The binder covers a surface of a DUF695 domain-containing protein from Photorhabdus where β-strands rich in aromatic and aliphatic side chains meet loops and helices bearing several acidic residues. It is a 73-residue minibinder with three helices. All structures and effects on binding described here are computed, and none has been measured.

Target sequence: MIKYHSLKNKTIGGIGKVSSYDIEFTFNSKKPQTFQLVFFPLTDDIVGAERIAEIYDVNPNILFAVSIIFFDQAYESIPIDELNGRTPFDKIDKTVHYNRNENNYFFNVLISYILDYIEESKVHYLYFSGYSDSHKRTYERLLQKVQSRLILEYEDLGGGDYVVKTCYSNQEEGNSG

Starting binder sequence: MKSEKEKYYEKIAKESKKQAKERLKTLLKEGKLENYESTSDVVFATKTKLGISTILLKDLFQIYAEVILEARQ

Structure prediction before any mutation:
């Protein structure tokens, strides 16, 4: 089995607040590319927290949710005076392009890390923020491909945002006895 | 056109951006930005420290660049 990725760094800024994973992909004959997958407590995101609370009729003060944020680290190599207003969420011209098989591998790795996080953290909701058209397409494809008992449902909130309800969420209806 | 809730979020977002910019300027002036390994680390730390939930990460990255560039003038 050939493995095309590795976990290059796992940073927990402020321990227990943010989980950040640097995932490097090294496909044949292509430059390595590193992406960050970040799980950010939704208690620091009142808009997302209130949207989940309204949709699922839960008390936002006890909401157990995280935002998922994903981006390419390539922007860190661009001199700041050459960014021209770009952020990590914007397309960077010199990124490596993946073929269909490489993209499938990439999404499966992402899904695997997200599912592992859900199982370990027991988080009730995940909030996906689509900062760009690229993020929208990525999250939509990721959510359409995922098949796991850990995911009860997901909803397209419009504007590129999605919410995922895990099997650990509000359990008044889900338990017998 | 805009709901009262949307107007409230816009007001909070403006104040959050002001507070973020002031905090980043302070960290730069005190030489504390060098304690972080990357721009993303500074941005994540700033968002969690402020506890203000309406500011977008992309806006924080832009504010960070503004602070650095303004300091070079």
């Amino acid at each position: 089995m050939i493995k095309y990725h590795s976990l290059k760094n796992k940073t927990i800024g402020g321990i227990g607040k943010v989980s950040s994973y640097d995932i490097e992909f090294t496909f044949n004959s292509k430059k390595p590319q590193t992406f960050q997958l970040v799980f950010f407590p939704l208690t620091d995101d009142i808009v997302g927290a209130e949207r989940i609370a309204e949709i699922y009729d839960v008390n936002p003060n006890i909401l157990f949710a995280v935002s998922i944020i994903f981006f390419d680290q390539a922007y860190e190599s661009i001199p700041i005076d050459e960014l021209n207003g770009r952020t990590p969420f914007d397309k960077i011209d010199k990124t490596v392009h993946y073929n269909r098989n490489e993209n499938n591998y990439f999404f499966n790795v992402l899904i695997s890390y997200i599912l592992d996080y859900i199982e370990e953290s027991k988080v009730h909701y995940l909030y996906f923020s689509g900062y760009s058209d690229s993020h929208k397409r990525t999250y939509e494809r990721l959510l359409q491909k995922v098949q796991s008992r850990l995911i009860l449902e997901y909803e397209d909130l419009g504007g590129g945002d999605y919410v995922v309800k895990t099997c650990y969420s509000n359990q008044e209806e889900g338990n017998s006895g | 056109m805009k709901s009262e809730k949307e107007k409230y979020y816009e007001k909070i977002a403006k104040e959050s951006k002001k507070q973020a910019k002031e905090r980043l300027k302070t960290l730069l002036k005190e030489g504390k930005l060098e304690n972080y390994e990357s721009t993303s680390d500074v941005v994540f730390a700033t968002k969690t420290k402020l506890g203000i939930s309406t500011i977008l990460l992309k806006d924080l990255f832009q504010i960070y660049a503004e602070v650095i560039l303004e300091a070079r003038q």

At the outset, binder helix 1 lies against target Val47, Glu50 and Glu54. Helix 2 crosses the target strands at Val38, Phe40 and Phe71, and helix 3 follows the target from Ile80 to Phe89. Every replacement is made in the binder, and each variant is built on, and compared with, the best design so far.

## Variant 1: Thr39Tyr/Gly51His/Lys58Phe/Leu69Phe

Four positions receive aromatic rings. Binder Thr39 rests on target Tyr75, Gly51 grazes target Asp44, Lys58 lies on target Thr87 and Phe89, and Leu69 meets target Ile80 and Asp81. The combination is computed to be unfavorable. No reliable pose emerges, so crowding by the rings is only a possible explanation.

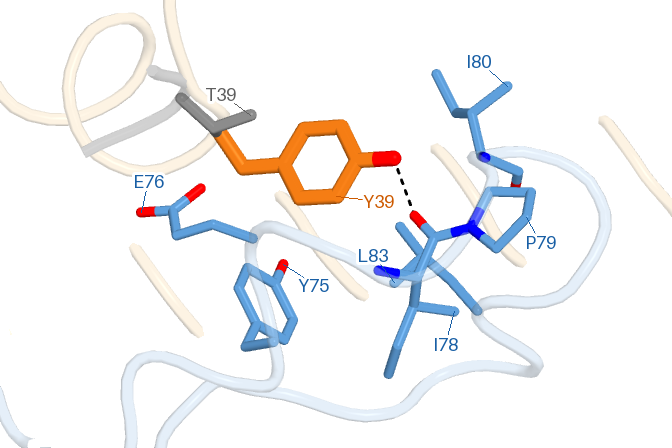
Thr39Tyr near target Tyr75 and Glu76, with the old side chain gray, the new one orange and target residues blue. Here and below, any dashes link polar atoms that lie close in one sampled model; only those that persist from model to model count as bonds in the text.

## Variant 2: Ser40Ala

Binder Ser40 sits against target Phe71 and hydrogen bonds to target Gln36 and Glu76. Removing its hydroxyl gives a much poorer predicted binder that cannot be placed with confidence. The starting interface may depend on these polar contacts to position helix 2.

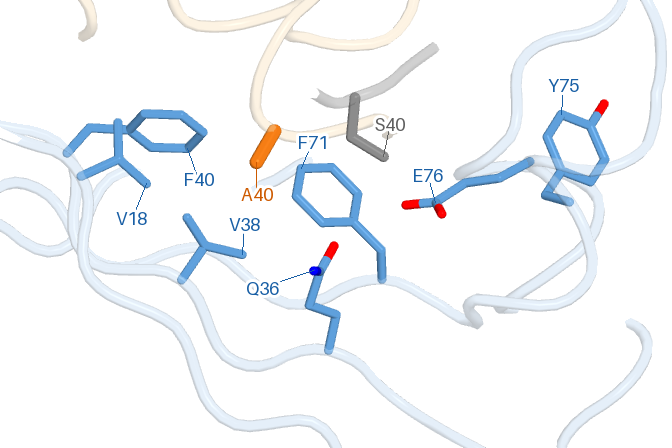
Ser40Ala beside target Gln36, Phe71 and Glu76.

## Variant 3: Ser40Thr/Phe44Leu/Ile52Ser/Phe61Leu

Along with binder Ser40, this variant alters Phe44, which covers target Val38 and Phe71; Ile52, which skims target Asp44; and Phe61, which nestles among target Tyr75, Thr87, Pro88 and Phe89. The set is computed to be strongly unfavorable, and its binding mode is uncertain. Losing two rings plausibly leaves hydrophobic surface uncovered, although no replacement is isolated.

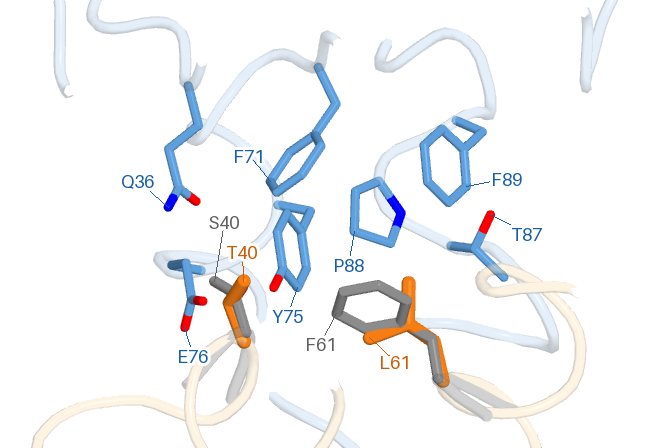
Phe61Leu and Ser40Thr with target Gln36, Phe71, Tyr75 and Phe89.

## Variant 4: Leu57Met/Ala65Trp

In binder helix 3, Leu57 contacts target Phe89 and Ala65 contacts target Ile80. Predicted binding is far poorer with methionine and tryptophan, and no dependable pose results. The rigid indole may be too large for the space beside target Ile80, but methionine could also contribute.

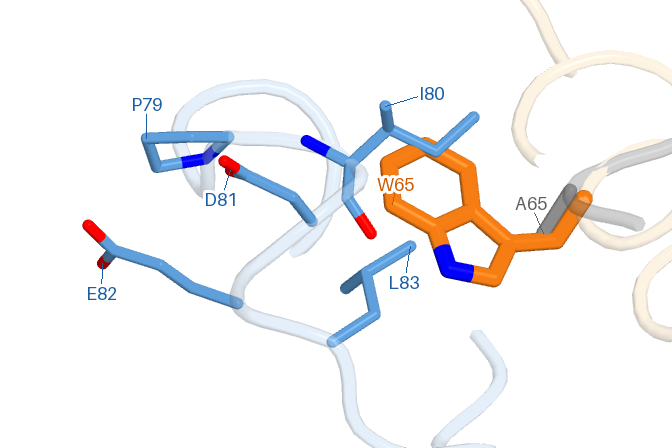
Ala65Trp near target Ile80 and Leu83.

## Variant 5: Ser38Asp/Gly51Ala/Leu57Gln/Leu69Ala

Binder Ser38 and Gly51 only brush target Glu76 and Asp44, respectively, whereas the two leucines lie against target Phe89 and Ile80. This is a much poorer predicted binder. Its contacts are unresolved, but reduced hydrophobic packing and a new negative charge near target Glu76 are both plausible causes.

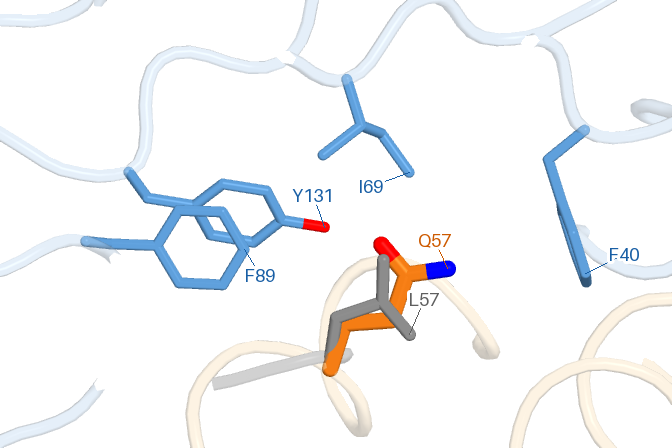
Leu57Gln among target Ile69, Phe89 and Tyr131.

## Variant 6: Tyr9Arg

Binder Tyr9 leans on target Val47 and hydrogen bonds to target Glu50. Arginine is computed to be roughly neutral, so the starting design remains in place. A salt bridge to target Glu50 replaces the tyrosine's contacts in what appears to be an even exchange, although contacts also shift along helix 2.

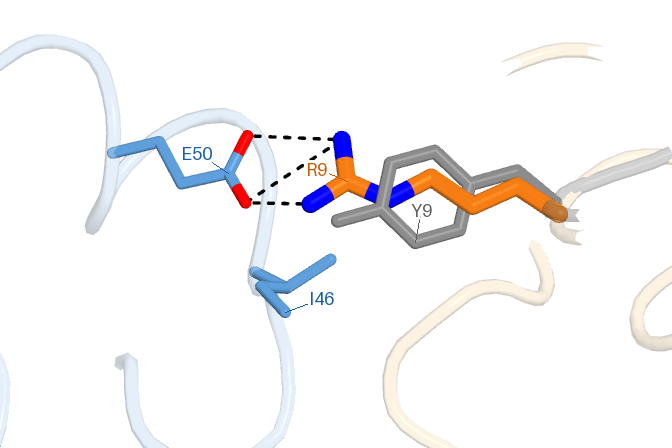
Tyr9Arg with target Ile46 and Glu50.

## Variant 7: Thr39Arg

Binder Thr39, at the start of helix 2, touches target Tyr75 and bonds through its backbone to target Glu76. The arginine variant is a better predicted binder and becomes the best design so far.

Arg39 keeps those contacts, lies along target Glu76, and hydrogen bonds to the target backbone at Tyr75 and Ile78. Its long side chain probably anchors the helix by reaching carbonyls that threonine cannot. Elsewhere, binder Asp41 gains a salt bridge to target Lys10, while binder Lys5 loses one to target Glu54.

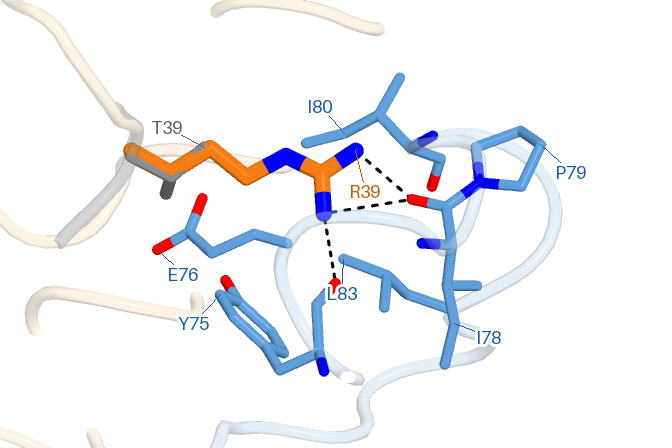
Thr39Arg beside target Tyr75, Glu76 and Ile78.

## Variant 8: Asp41Glu/Leu69Phe

Binder Asp41 pairs with target Lys10 and touches target Ile12, while binder Leu69 rests on target Ile80 and Asp81. Enlarging both is computed to be unfavorable. Glu41 preserves the aspartate's contacts, but Phe69 finds no lasting partner, and binder Leu57 and Tyr64 come away from target Phe89 and Ile80. This pattern suggests that the ring disturbs the seating of helix 3.

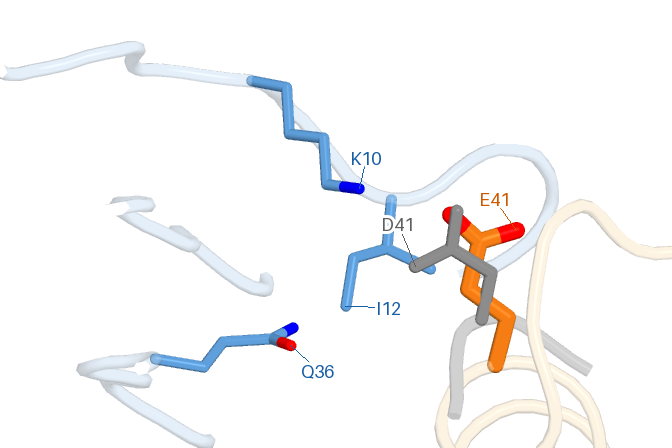
Asp41Glu with target Lys10, Ile12 and Gln36.

## Variant 9: Lys58Arg/Gln62Glu

Binder Lys58 now makes only glancing contact with target Thr87 and Phe89, and binder Gln62 bonds to the backbone of target Gly85. Predicted binding hardly changes, and the pair is not kept. Arg58 forms a salt bridge with target Asp90 and bonds to the backbone of target Tyr131, but Glu62 loses the glutamine's hydrogen bond. Gain and loss may cancel.

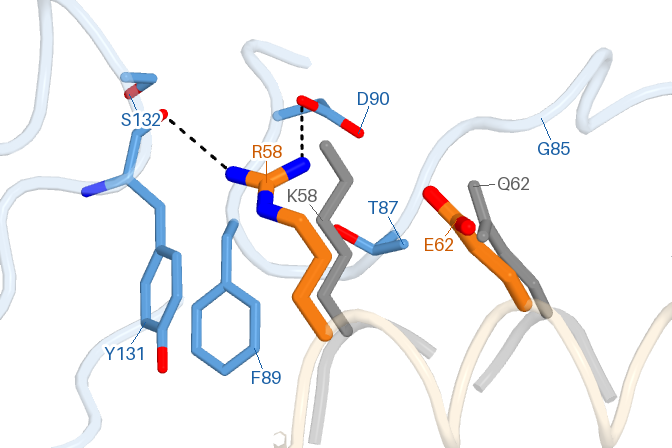
Lys58Arg/Gln62Glu near target Gly85, Asp90 and Tyr131.

## Variant 10: Phe44Leu

Binder Phe44 occupies a hydrophobic patch formed by target Ile12, Val38, Ile69 and Phe71. Leucine gives a comparable predicted binder and is not carried forward. It contacts target Ile12, Val38 and Phe40, suggesting that in this background the patch accepts an aliphatic side chain about as readily as a ring.

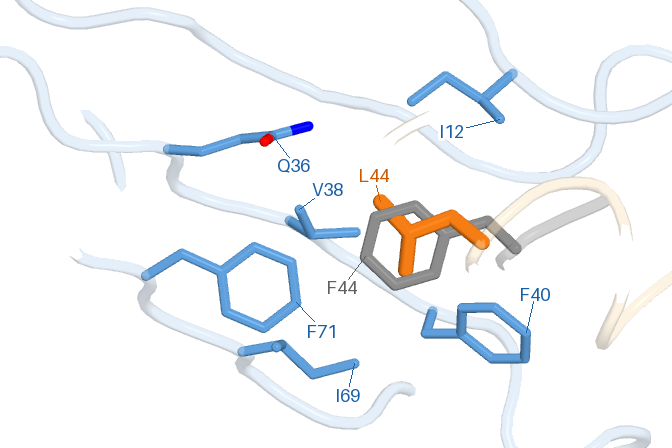
Phe44Leu among target Ile12, Val38, Phe40 and Phe71.

## Variant 11: Ser40Ala/Thr48Lys

Binder Ser40 contacts target Phe71 and Glu76, while binder Thr48, farther along helix 2, touches target Ile15. Together the replacements are computed to be favorable, and both join Arg39 in the best design so far.

Ala40 loses the hydroxyl's bond but retains its packing and backbone bond. Lys48 hydrogen bonds to the target backbone at Ile15 and Gly16, extends over target Val18 and Phe40, and forms a salt bridge with target Asp44. Given the cost of Ser40Ala in the starting design, Arg39, Lys48 or both may supply anchoring that makes the hydroxyl dispensable.

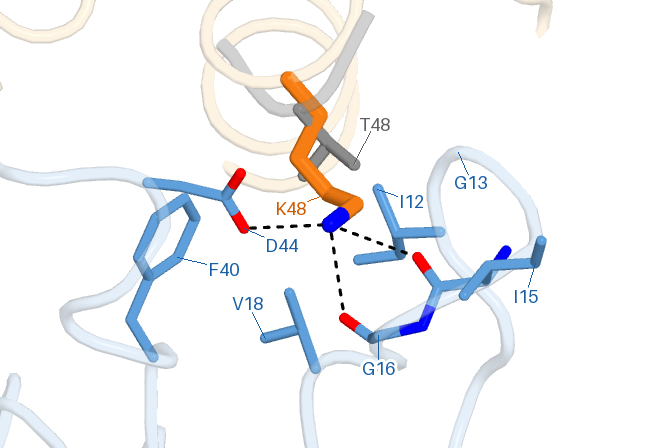
Thr48Lys with target Ile15, Gly16, Phe40 and Asp44.

## Variant 12: Arg39Tyr/Leu69Ile

Binder Arg39 bonds to target Tyr75 and Ile78, and binder Leu69 adjoins target Ile80 and Asp81. Replacing them yields a far poorer predicted binder with no well-defined pose. Tyrosine probably cannot reproduce arginine's bonds to the target backbone, and β-branched isoleucine may fit helix 3 less well.

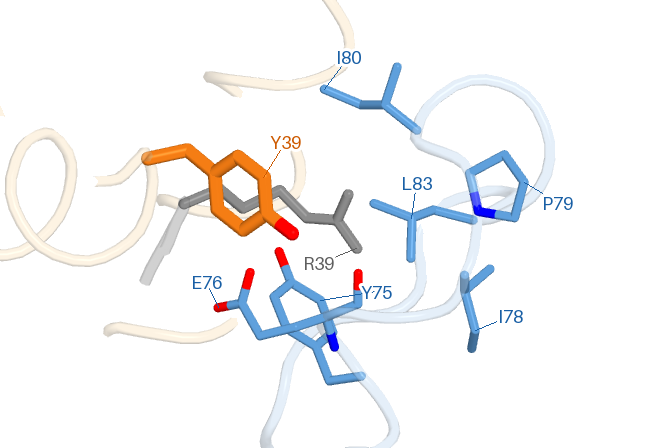
Arg39Tyr near target Tyr75, Glu76 and Ile78.

## Variant 13: Ala65Glu

Binder Ala65 presents its methyl group to target Ile80. The computed effect of glutamate is negligible, and it is not adopted here. Glu65 reaches target Leu83 and bonds to the target backbone at Asn84 and Gly85. The cost of stripping water from its carboxylate may offset those bonds.

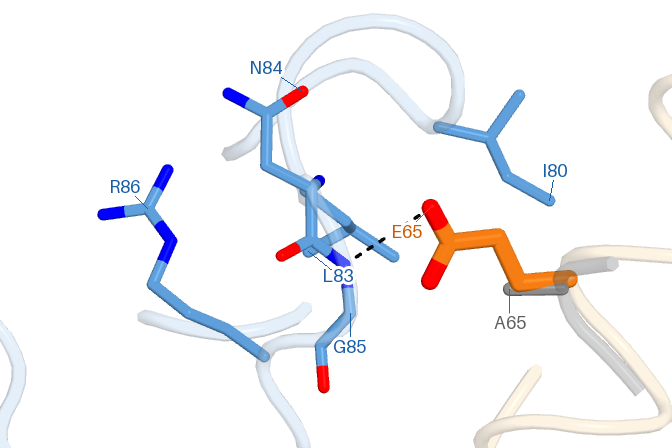
Ala65Glu beside target Leu83, Asn84 and Gly85.

## Variant 14: Lys5Tyr

Binder Lys5, in helix 1, has by now regained its salt bridge with target Glu54. Tyrosine leaves predicted binding about the same and is not retained. It makes no persistent target contact, which implies that the salt bridge contributes little.

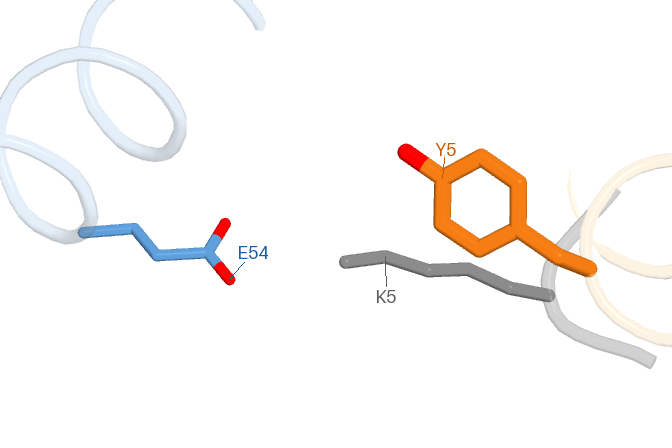
Lys5Tyr with target Glu54.

## Variant 15: Tyr9Leu/Tyr36Ile/Ser38Ala/Ala65Gly

Binder Tyr9 lightly touches target Glu50, binder loop residues Tyr36 and Ser38 meet target Ile12 and Glu76, and binder Ala65 faces target Ile80. These replacements are computed to be highly unfavorable, leaving the pose undetermined. Glycine may destabilize helix 3, and the loop changes may unsettle the start of helix 2, but the effects cannot be separated.

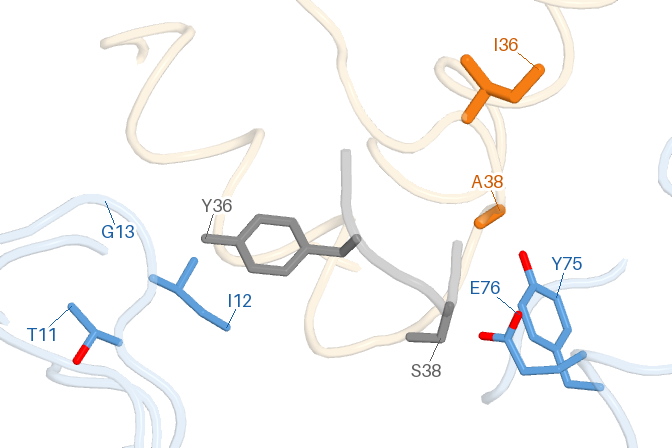
Tyr36Ile and Ser38Ala near target Ile12 and Glu76.

## Variant 16: Lys47Tyr

Binder Lys47, in helix 2, lies across target Phe40 and bonds to the backbone of target Asp44. The variant is neither a better nor a poorer predicted binder, so lysine stays. Tyr47 presses against both target residues without that hydrogen bond, suggesting that packing can suffice here.

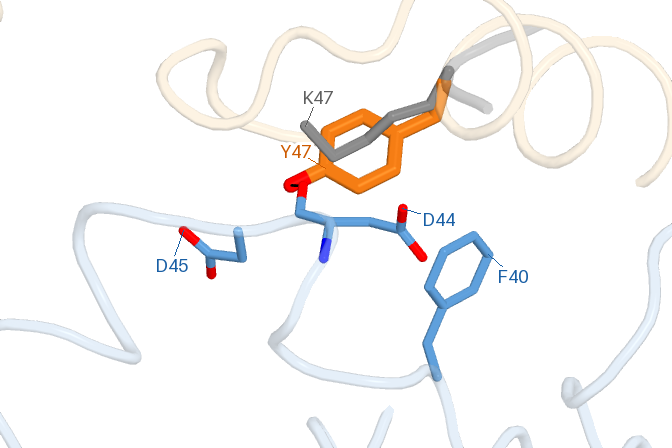
Lys47Tyr with target Phe40, Asp44 and Asp45.

## Variant 17: Ser53Lys/Phe61Val/Ala65Glu/Arg72His

Binder Ser53, in the loop before helix 3, shares a backbone hydrogen bond with target Ile46. Binder Phe61 sits between target Tyr75 and Phe89, while binder Ala65 and, marginally, Arg72 touch target Ile80. A much poorer predicted binder results, without a trustworthy pose. Because Ala65Glu alone is neutral, the shrinking of Phe61 and the bulkier loop residue are likelier causes.

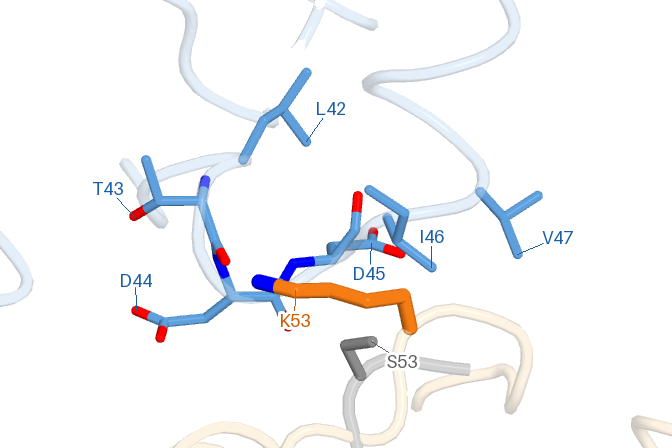
Ser53Lys near target Asp44, Asp45 and Ile46.

## Variant 18: Asp41Ser/Lys47Val/Lys48Arg/Ala65Glu

Binder Asp41 engages target Lys10 and Gln36. Both lysines contact target Phe40 and Asp44, with Lys48 also bonding to target Ile15 and Gly16, and binder Ala65 touches target Ile80. The combination is computed to be favorable, and all four replacements are kept.

Ser41 has no stable target partner. Val47 and Arg48 both rest on target Phe40, and Arg48 bonds to the backbone of target Gly16. Glu65 lies against target Ile80 and Leu83 and bonds to the target backbone at Asn84 and Gly85. Binder Ser53 exchanges its bond to target Ile46 for one to target Asp45, and binder Thr54 reaches target Phe40. Better seating around that ring may outweigh the lost salt bridges, but no single replacement can be credited.

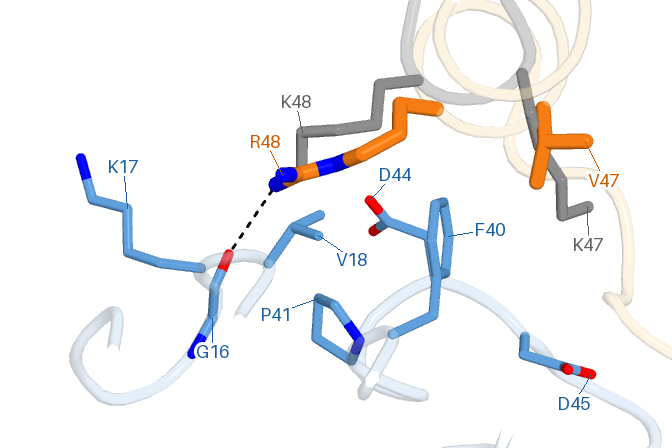
Lys48Arg and Lys47Val with target Gly16, Phe40 and Asp44.

## The resulting interface

The best design overall is variant 18, a far better predicted binder than the starting design, with a confidently modelled interface. It carries Thr39Arg/Ser40Ala/Asp41Ser/Lys47Val/Thr48Arg/Ala65Glu.

Final binder sequence: MKSEKEKYYEKIAKESKKQAKERLKTLLKEGKLENYESRASVVFATVRKLGISTILLKDLFQIYEEVILEARQ

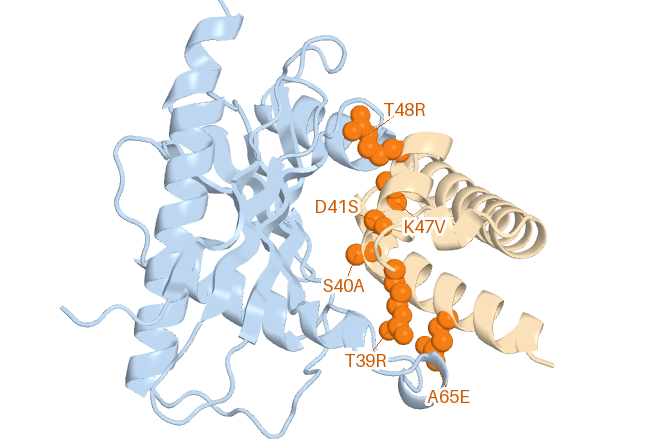
The final complex, with the target pale blue, the binder pale orange and side chains that differ from the start shown as orange spheres.

The predictions favor a hydrophobic center bordered by long side chains that hydrogen bond to the target backbone. The clearest case is arginine at binder position 39, which reaches target Tyr75 and Ile78 and is the only replacement computed to be favorable alone. Lysine or arginine at binder position 48 plays a similar role at target Gly16. Glutamate at position 65 reaches the target loop at Asn84 and Gly85, although it is neutral by itself.

In the center, the predictions support phenylalanine or leucine at binder position 44, a side chain at 47 that covers target Phe40, and a small residue at 40, where alanine succeeds only alongside Arg39 and a basic residue at 48. They also favor retaining binder Leu57 and Phe61 against target Phe89, and binder Leu69 near target Ile80 and Asp81. Every variant altering these is a poorer predicted binder, though none alters one in isolation. Binder positions 5 and 9 appear tolerant.

The changes to avoid, on the evidence of combined replacements, are tyrosine at binder position 39, tryptophan or glycine at 65, and smaller side chains at 61. An added salt bridge or hydrogen bond does not by itself ensure better predicted binding, particularly when an existing contact is lost in exchange.